# A helical minibinder for a DUF5071 protein, change by change

The starting design is a 71-residue minibinder that lays two helices against a DUF5071 domain-containing protein from Bacillales.

Target sequence: MLKKGWVYLEASVEQLLTLSEEEKRSNLPFVLEWLKVGEIERNEGLAELLLQYPAEITPFIFELLEGEAMDYDLKKWMMENVICKLPFFVKIALEEQLQRIAQLPTDEERKRKLHEVAQTVLDSFI

Starting binder: MSKKQRKKIKKKIKNIKGNKKGWKKFRKAAENFSSPEEMVKVFEDVVKDFTDDLEELKKVLEKIKKEEEKQ

Structure prediction before any mutation:
């Protein structure tokens, strides 16, 4: 499915990080959409950007952690680079989803060892 | 952390999960490419509900932590 022309901006993550806080927040829905469709590079800078908005990205994370959802490689990247570093109040809100992945991973989650990542996050709960 | 504290936390988490229908509205707007302005507005509406609920959860956790420090 083709995106309309306003999505053709090939902004690097470095360019996004230079924006004001208001501009970054306004671009967040587009960043998440670009991430979902694979139109933005998944790197340390992007993880840093997302971690500035831990509450705001939570609905996207809930969707991502569903079993048969979208992109298992994205799920792996998010779990390893973003979810594990979220503040505790967000991580505990995700507890049931993390428990499901740890205990009842899908085949694709198991292949990527996401059950191990989920358990590591759960083990960090005091 | 007591059973009472755990039940309070679980209740707040349940409320956050109840906001999934708002996220479905955002997904439909994104799929249809209504406009950048409309996408921002729908996103802000969805995020506000989640942020409000998460802030309440954060306050509960902070209160529990302070209570434990006084013991």
């Amino acid at each position: 499915m083709l995106k309309k022309g306003w999505v053709y901006l090939e902004a690097s993550v470095e360019q996004l990080l230079t924006l004001s806080e208001e501009e970054k927040r306004s671009n967040l829905p587009f960043v998440l959409e670009w991430l979902k469709v694979g139109e933005i590079e998944r790197n340390e800078g992007l993880a840093e950007l997302l971690l500035q908005y831990p509450a705001e990205i939570t609905p996207f994370i809930f969707e991502l952690l569903e079993g048969e959802a979208m992109d298992y490689d994205l799920k792996k990247w998010m779990m390893e680079n973003v979810i594990c570093k979220l503040p505790f109040f967000v991580k505990i809100a995700l507890e049931e989803q993390l428990q499901r992945i740890a205990q009842l991973p899908t085949d694709e989650e198991r292949k990527r060892k996401l059950h191990e990542v989920a358990q590591t996050v759960l083990d960090s709960f005091i | 952390m007591s059973k009472k504290q755990r039940k309070k936390i679980k209740k707040k988490i349940k409320n956050i999960k109840g906001n999934k229908k708002g996220w479905k509205k955002f997904r439909k707007a994104a799929e249809n490419f209504s406009s950048p302005e409309e996408m921002v507005k729908v996103f802000e509406d969805v995020v506000k509900d989640f942020t409000d609920d998460l802030e309440e959860l954060k306050k509960v956790l902070e209160k529990i932590k302070k209570e434990e420090e006084k013991q």

Along the binder's first helix, Ile13, Ile16, Trp23 and Phe26 meet hydrophobic target residues, while Lys17, Lys20 and Arg27 form salt bridges to target glutamates. The second helix runs from the target's Phe30, past its Pro59, to its Phe89 and Ile92. Every structure here, and every gain, loss or unchanged result, is a computational estimate rather than a measurement.

## 1. A30N/F33W/P36F

Three binder residues around the turn between the helices grow larger. Originally, Ala30 grazes target Glu33, Phe33 rests against target Lys3, and Pro36 meets target Trp6 and Phe30.

The mutant ranks far worse than the starting design, which remains the current lead. No reliable binding arrangement is predicted. Added bulk may crowd this end of the interface, or losing proline may reshape the turn, but the changes cannot be judged separately.

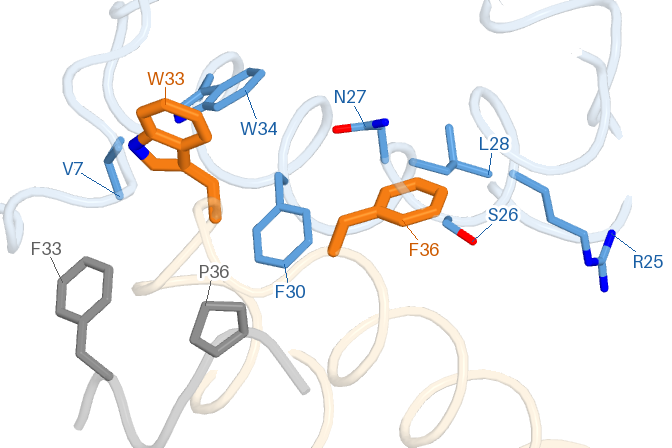
P36F and F33W are overlaid on the earlier pose near target Leu28, Phe30 and Trp34, with old side chains gray, new ones orange and target residues blue. The close-ups each come from a single predicted structure, whose polar contacts are dashed; the text goes by what most predictions agree on, which may be fewer bonds.

## 2. F50G

Binder Phe50, in the second helix, lies against target Pro59 and Phe62. With glycine in its place, the design ranks far worse and has no dependable position on the target. Glycine removes the ring's packing surface and tends to loosen helices, so either effect could be responsible.

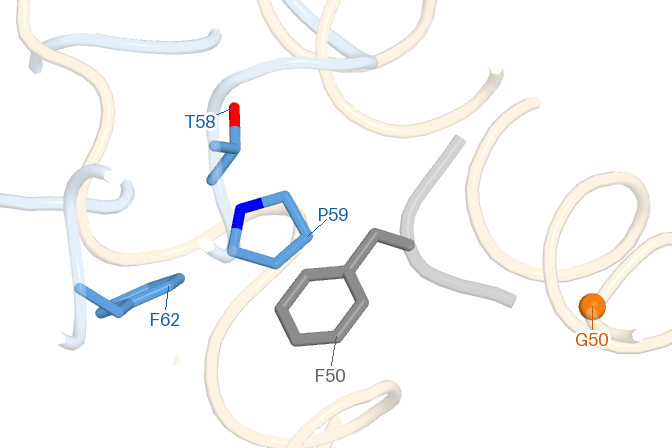
F50G is superimposed on the earlier pose beside target Thr58, Pro59 and Phe62.

## 3. F43L

Leucine replaces binder Phe43, which reaches from the second helix to target Leu28, Pro29 and Leu32. This mutant ranks far worse, and its placement becomes uncertain. Since leucine is also hydrophobic, the patch probably depends on the size or flat shape of the aromatic ring.

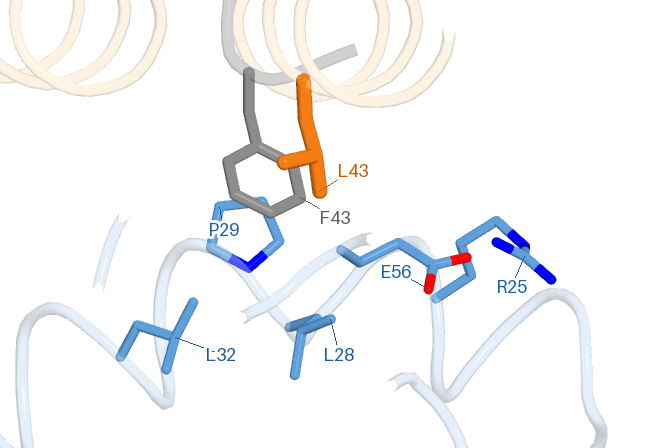
F43L is shown with target Leu28, Pro29 and Leu32.

## 4. K58E

This change reverses the charge of binder Lys58, which touches target Phe89 from late in the second helix. The mutant ranks far better and becomes the current lead.

Glu58 still touches target Phe89, while binder Lys17 loses its packing against target Glu96 but keeps their salt bridge. These contacts do not explain the gain. One possibility is that glutamate eases repulsion among the binder's many lysines and steadies the helix.

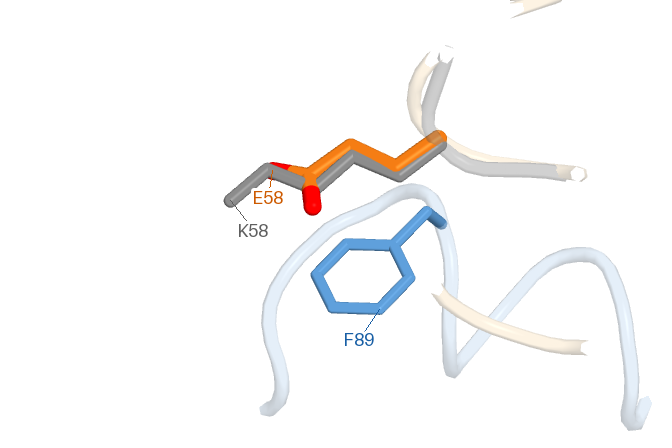
K58E appears beside target Phe89.

## 5. K20L/E31K/M39P

In the current lead, binder Lys20 touches target Phe62 and forms a salt bridge with target Glu66. Binder Glu31, in the loop, has no lasting target contact, and binder Met39 lies against target Trp6 and Phe30.

Changing all three gives a design that ranks far worse, with no convincing docked arrangement. Proline at position 39 is a plausible cause, because it lacks a backbone hydrogen-bond donor and can distort a helix, though its effect is not isolated.

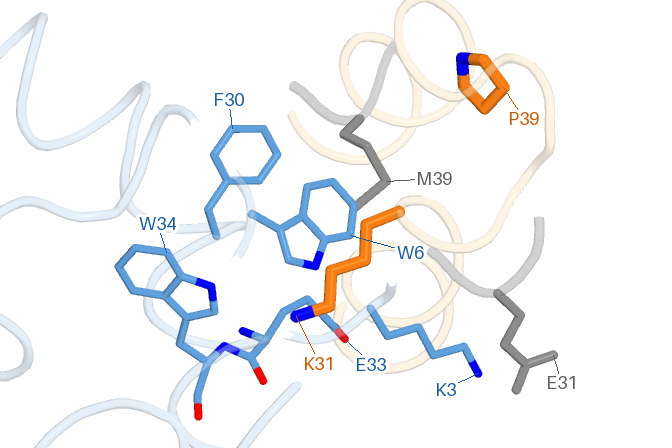
M39P and E31K are mapped onto the earlier pose near target Trp6, Phe30 and Glu33.

## 6. K20H/R27L/E58L

Three charged binder residues are replaced: Lys20, paired with target Glu66; Arg27, paired with target Glu33 and Glu63; and Glu58, beside target Phe89.

The result ranks far worse, and the complex cannot be modelled with confidence. Removing Arg27 takes a positive charge away from target Lys36, but any relief may be outweighed by losing salt bridges or the recently gained Glu58.

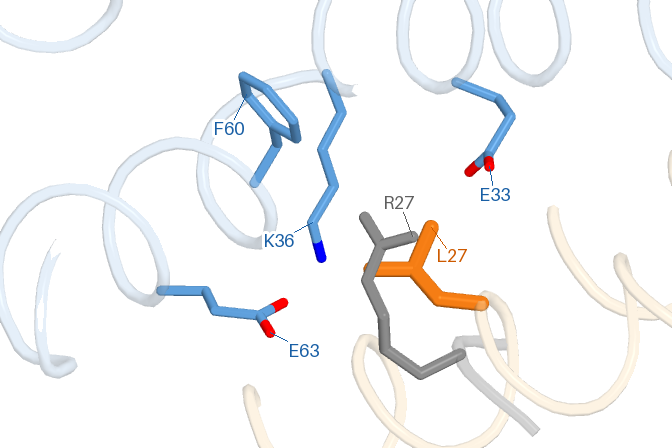
R27L is shown among target Glu33, Lys36, Phe60 and Glu63.

## 7. K17Y/P36K/L57I

Binder Lys17 touches target Phe62 and pairs with target Glu96. On the binder's second helix, Pro36 meets target Phe30, and Leu57 brushes target Phe89, Ile92 and Ala93.

Against the current lead, this combination ranks far worse and yields no trustworthy pose. Tyrosine cannot make the salt bridge, lysine brings charge to an aromatic patch, and isoleucine favors helices less than leucine does. Any of these could contribute.

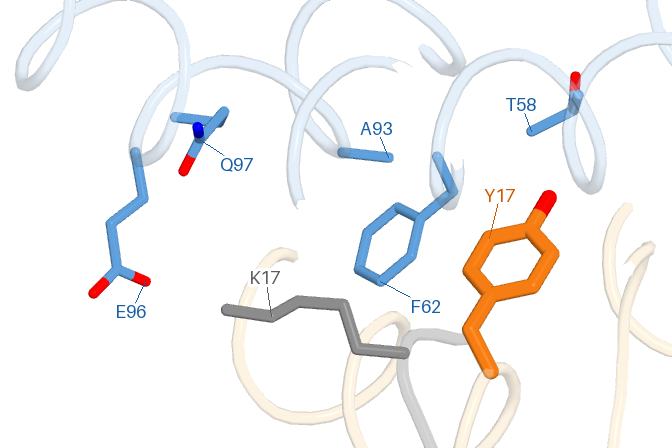
K17Y is drawn with target Phe62, Ala93 and Glu96.

## 8. K24R

Arginine replaces binder Lys24, a first-helix residue without a persistent target partner. The mutant ranks about the same and is not carried forward. Arg24 finds no regular partner either, which fits a swap that preserves both the charge and the interface.

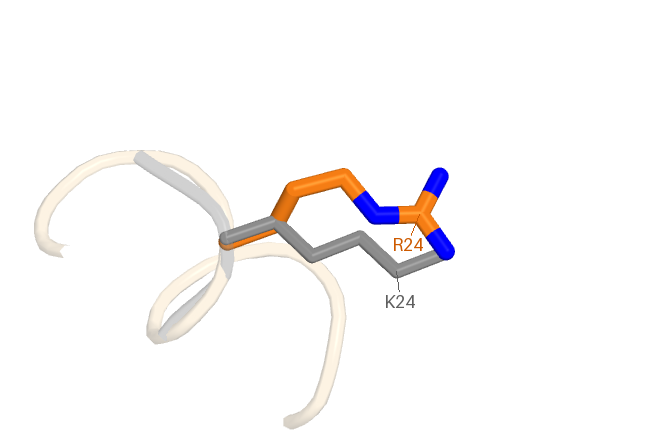
K24R is shown with no target residue near enough to draw.

## 9. I16N/F26Y/F43Q

Three hydrophobic binder residues become more polar. Ile16 touches target Phe62, Phe26 touches target Pro29, and Phe43 covers target Leu28, Pro29 and Leu32.

This design ranks far worse, leaving its binding geometry unresolved. Burying polar groups without hydrogen-bond partners is costly, which may explain the drop. Given F43L, losing Phe43 might be enough by itself.

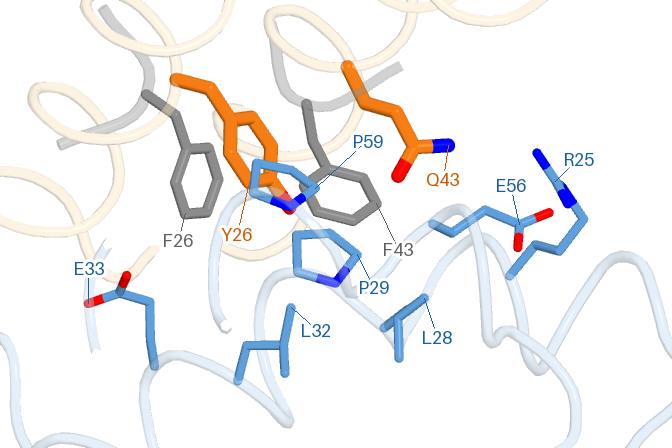
F43Q and F26Y are laid over the earlier pose near target Leu28, Pro29, Leu32 and Glu33.

## 10. V40L/F50K/L57Q

These changes all lie on the binder's second helix, where Val40 meets target Phe30, Phe50 meets target Pro59 and Phe62, and Leu57 skims the patch around target Ile92.

The mutant ranks far worse and cannot be placed reliably. A charged lysine seems poorly suited to replace the Phe50 ring, in keeping with F50G, although the other changes may add to the loss.

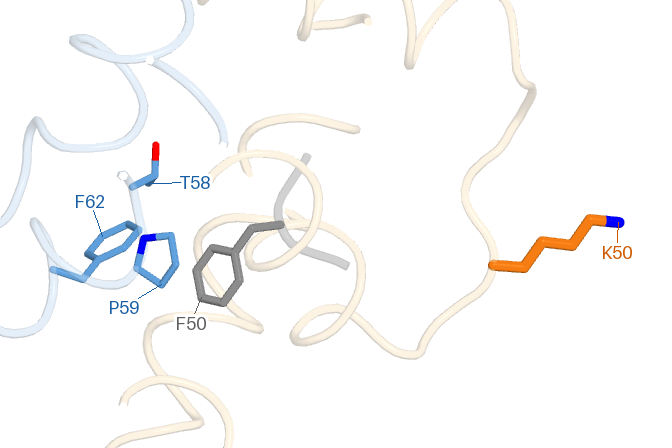
F50K is overlaid on the earlier pose next to target Thr58, Pro59 and Phe62.

## 11. I13V/K20M/K24R

On the binder's first helix, Ile13 touches target Ile92 and Ala93, Lys20 touches target Phe62 and pairs with target Glu66, and Lys24 has no regular partner. With all three changed, the design ranks better and becomes the current lead, retaining K58E.

Val13 keeps only the contact with target Ala93. Met20 lies across target Pro59, Phe62 and Glu63, and Arg24 takes over the salt bridge to target Glu66. Elsewhere, target Pro29 gains contact with binder Met39 and loses it with binder Phe26.

K24R alone made little difference, so the changes may cooperate: methionine supplies hydrophobic packing while freeing the target glutamate for arginine. No single change can be credited, however. Leucine and histidine at position 20 also came with other changes, so they offer no clean comparison.

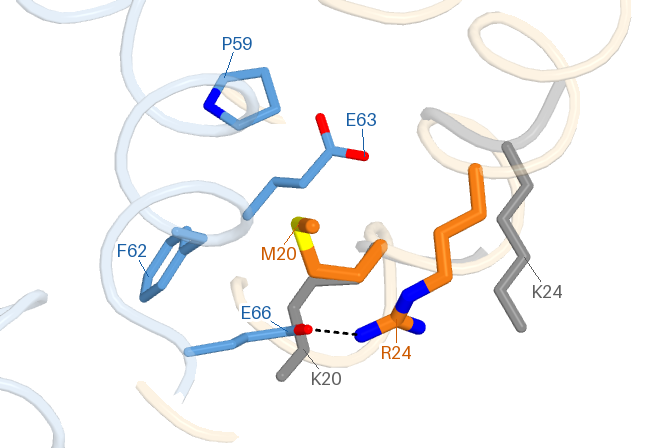
K20M and K24R are shown with target Pro59, Phe62, Glu63 and Glu66.

## 12. L54P

Binder Leu54 sits against target Ala55, Thr58 and Phe89. With proline here, the mutant ranks far worse than the current lead, and no credible complex emerges. Proline probably disrupts the second helix while also removing leucine's hydrophobic reach.

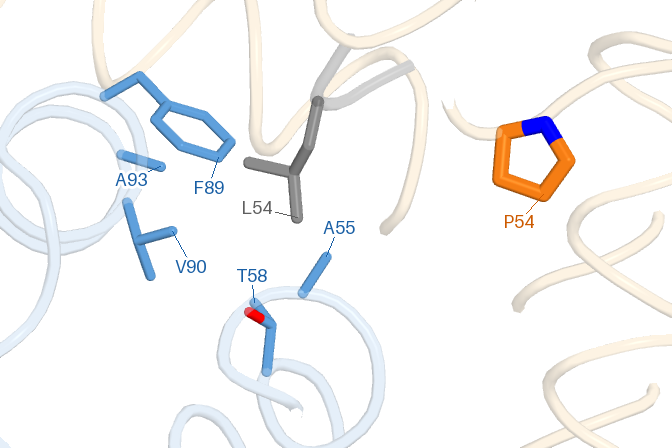
L54P is superimposed on the earlier pose beside target Ala55, Thr58 and Phe89.

## 13. G22E

Glutamate replaces binder Gly22, a first-helix residue that makes no sustained target contact. The ranking is essentially unchanged, so the current lead keeps glycine. Glu22 also stays clear of the target, which probably explains the tolerance. A new contact between binder Glu31 and target Met1 brings no evident benefit.

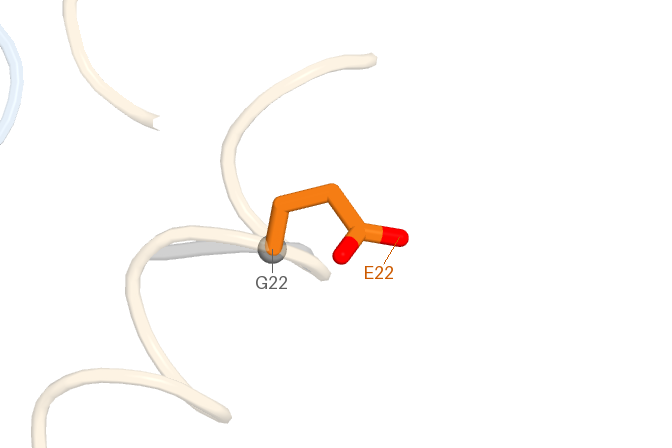
G22E appears with no target residue within drawing distance.

## 14. F43T

Binder Phe43, still against target Leu28, Pro29 and Leu32, becomes threonine. The design ranks far worse, without a well-defined predicted fit. Threonine is small, polar and a weak helix former, but the similar result with leucine suggests that the missing ring is the shared problem.

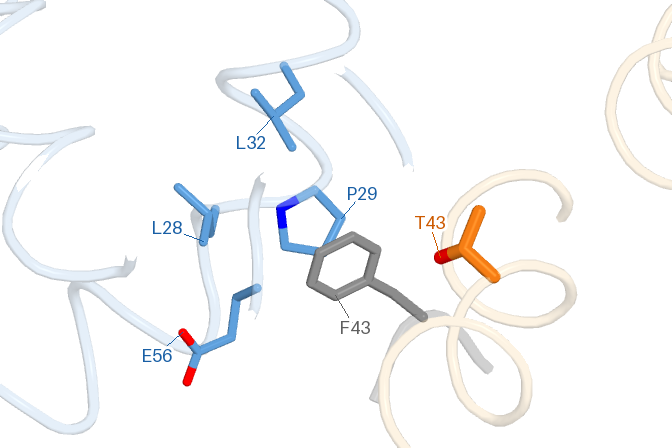
F43T is drawn near target Leu28, Pro29, Leu32 and Glu56.

## 15. P36M/F43D/F50Y

Along the binder's second helix, Pro36 touches target Phe30, Phe43 covers the patch around target Pro29, and Phe50 meets target Pro59 and Phe62.

Together these changes rank far worse, and the predicted docking is unreliable. Aspartate at position 43 is a likely contributor, putting negative charge on a hydrophobic patch near target Glu56. Whether Met36 or Tyr50 would be tolerated alone remains unknown.

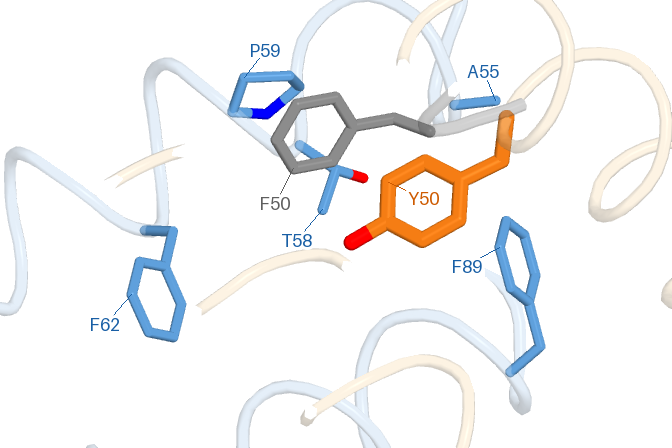
F50Y is shown among target Thr58, Pro59, Phe62 and Phe89.

## 16. K17L

Leucine replaces binder Lys17, which leans on target Phe62 and forms a salt bridge with target Glu96. This mutant ranks far worse, with no clear placement on the target. Leucine is hydrophobic like lysine's stem but lacks its charged tip, so the salt bridge probably matters. The earlier mutant containing K17Y is consistent with that reading.

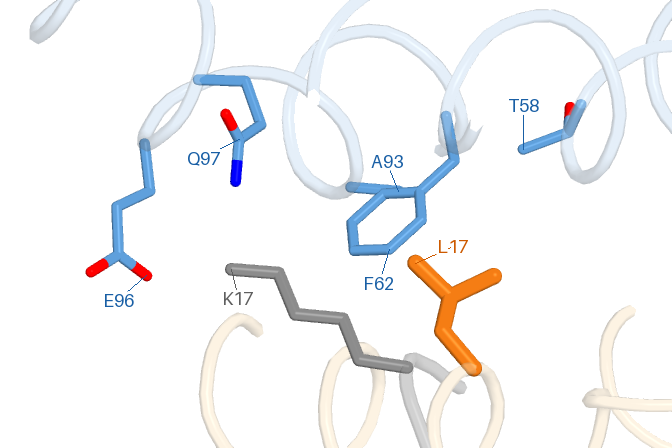
K17L appears with target Phe62, Ala93 and Glu96.

## What this target wants from a binder

The best design overall is mutant 11, which carries I13V/K20M/K24R/K58E. It ranks far better than the start and has a confidently predicted interface.

Final binder: MSKKQRKKIKKKVKNIKGNMKGWRKFRKAAENFSSPEEMVKVFEDVVKDFTDDLEELEKVLEKIKKEEEKQ

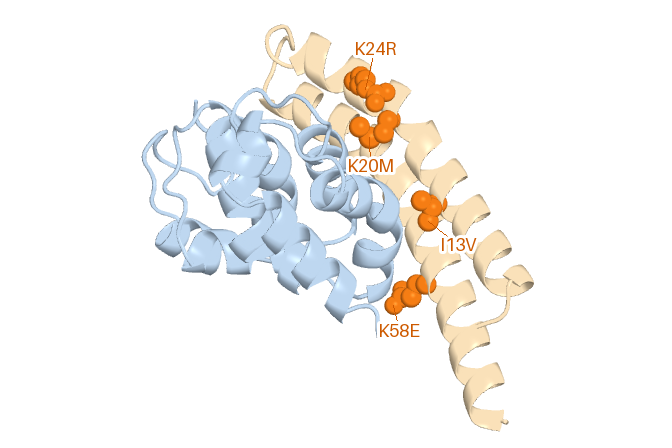
The whole final complex shows the target in pale blue and the binder in pale orange, with side chains that differ from the start as orange spheres.

The predictions favor a hydrophobic face on an unbroken second helix. The best-supported binder residues there are Phe43 against target Leu28, Pro29 and Leu32, and Phe50 against target Pro59 and Phe62. Binder Leu54 extends this face toward target Phe89, although its proline mutant cannot separate packing from backbone effects. Binder Pro36, Met39 and Val40 surround target Phe30, and binder Trp23 hydrogen-bonds to target Glu63, but none is tested alone.

On the first helix, the predictions favor positive side chains facing the target's glutamates, most clearly binder Lys17 opposite target Glu96. Binder Arg27 pairs with target Glu33 and Glu63, and binder Arg24 reaches target Glu66 when accompanied by Val13 and Met20. At binder position 58, glutamate is strongly preferred to lysine.

The computed results argue against shrinking the binder's Phe43 or Phe50, replacing either with a charged residue, removing the charge at position 17, or introducing proline within the second helix.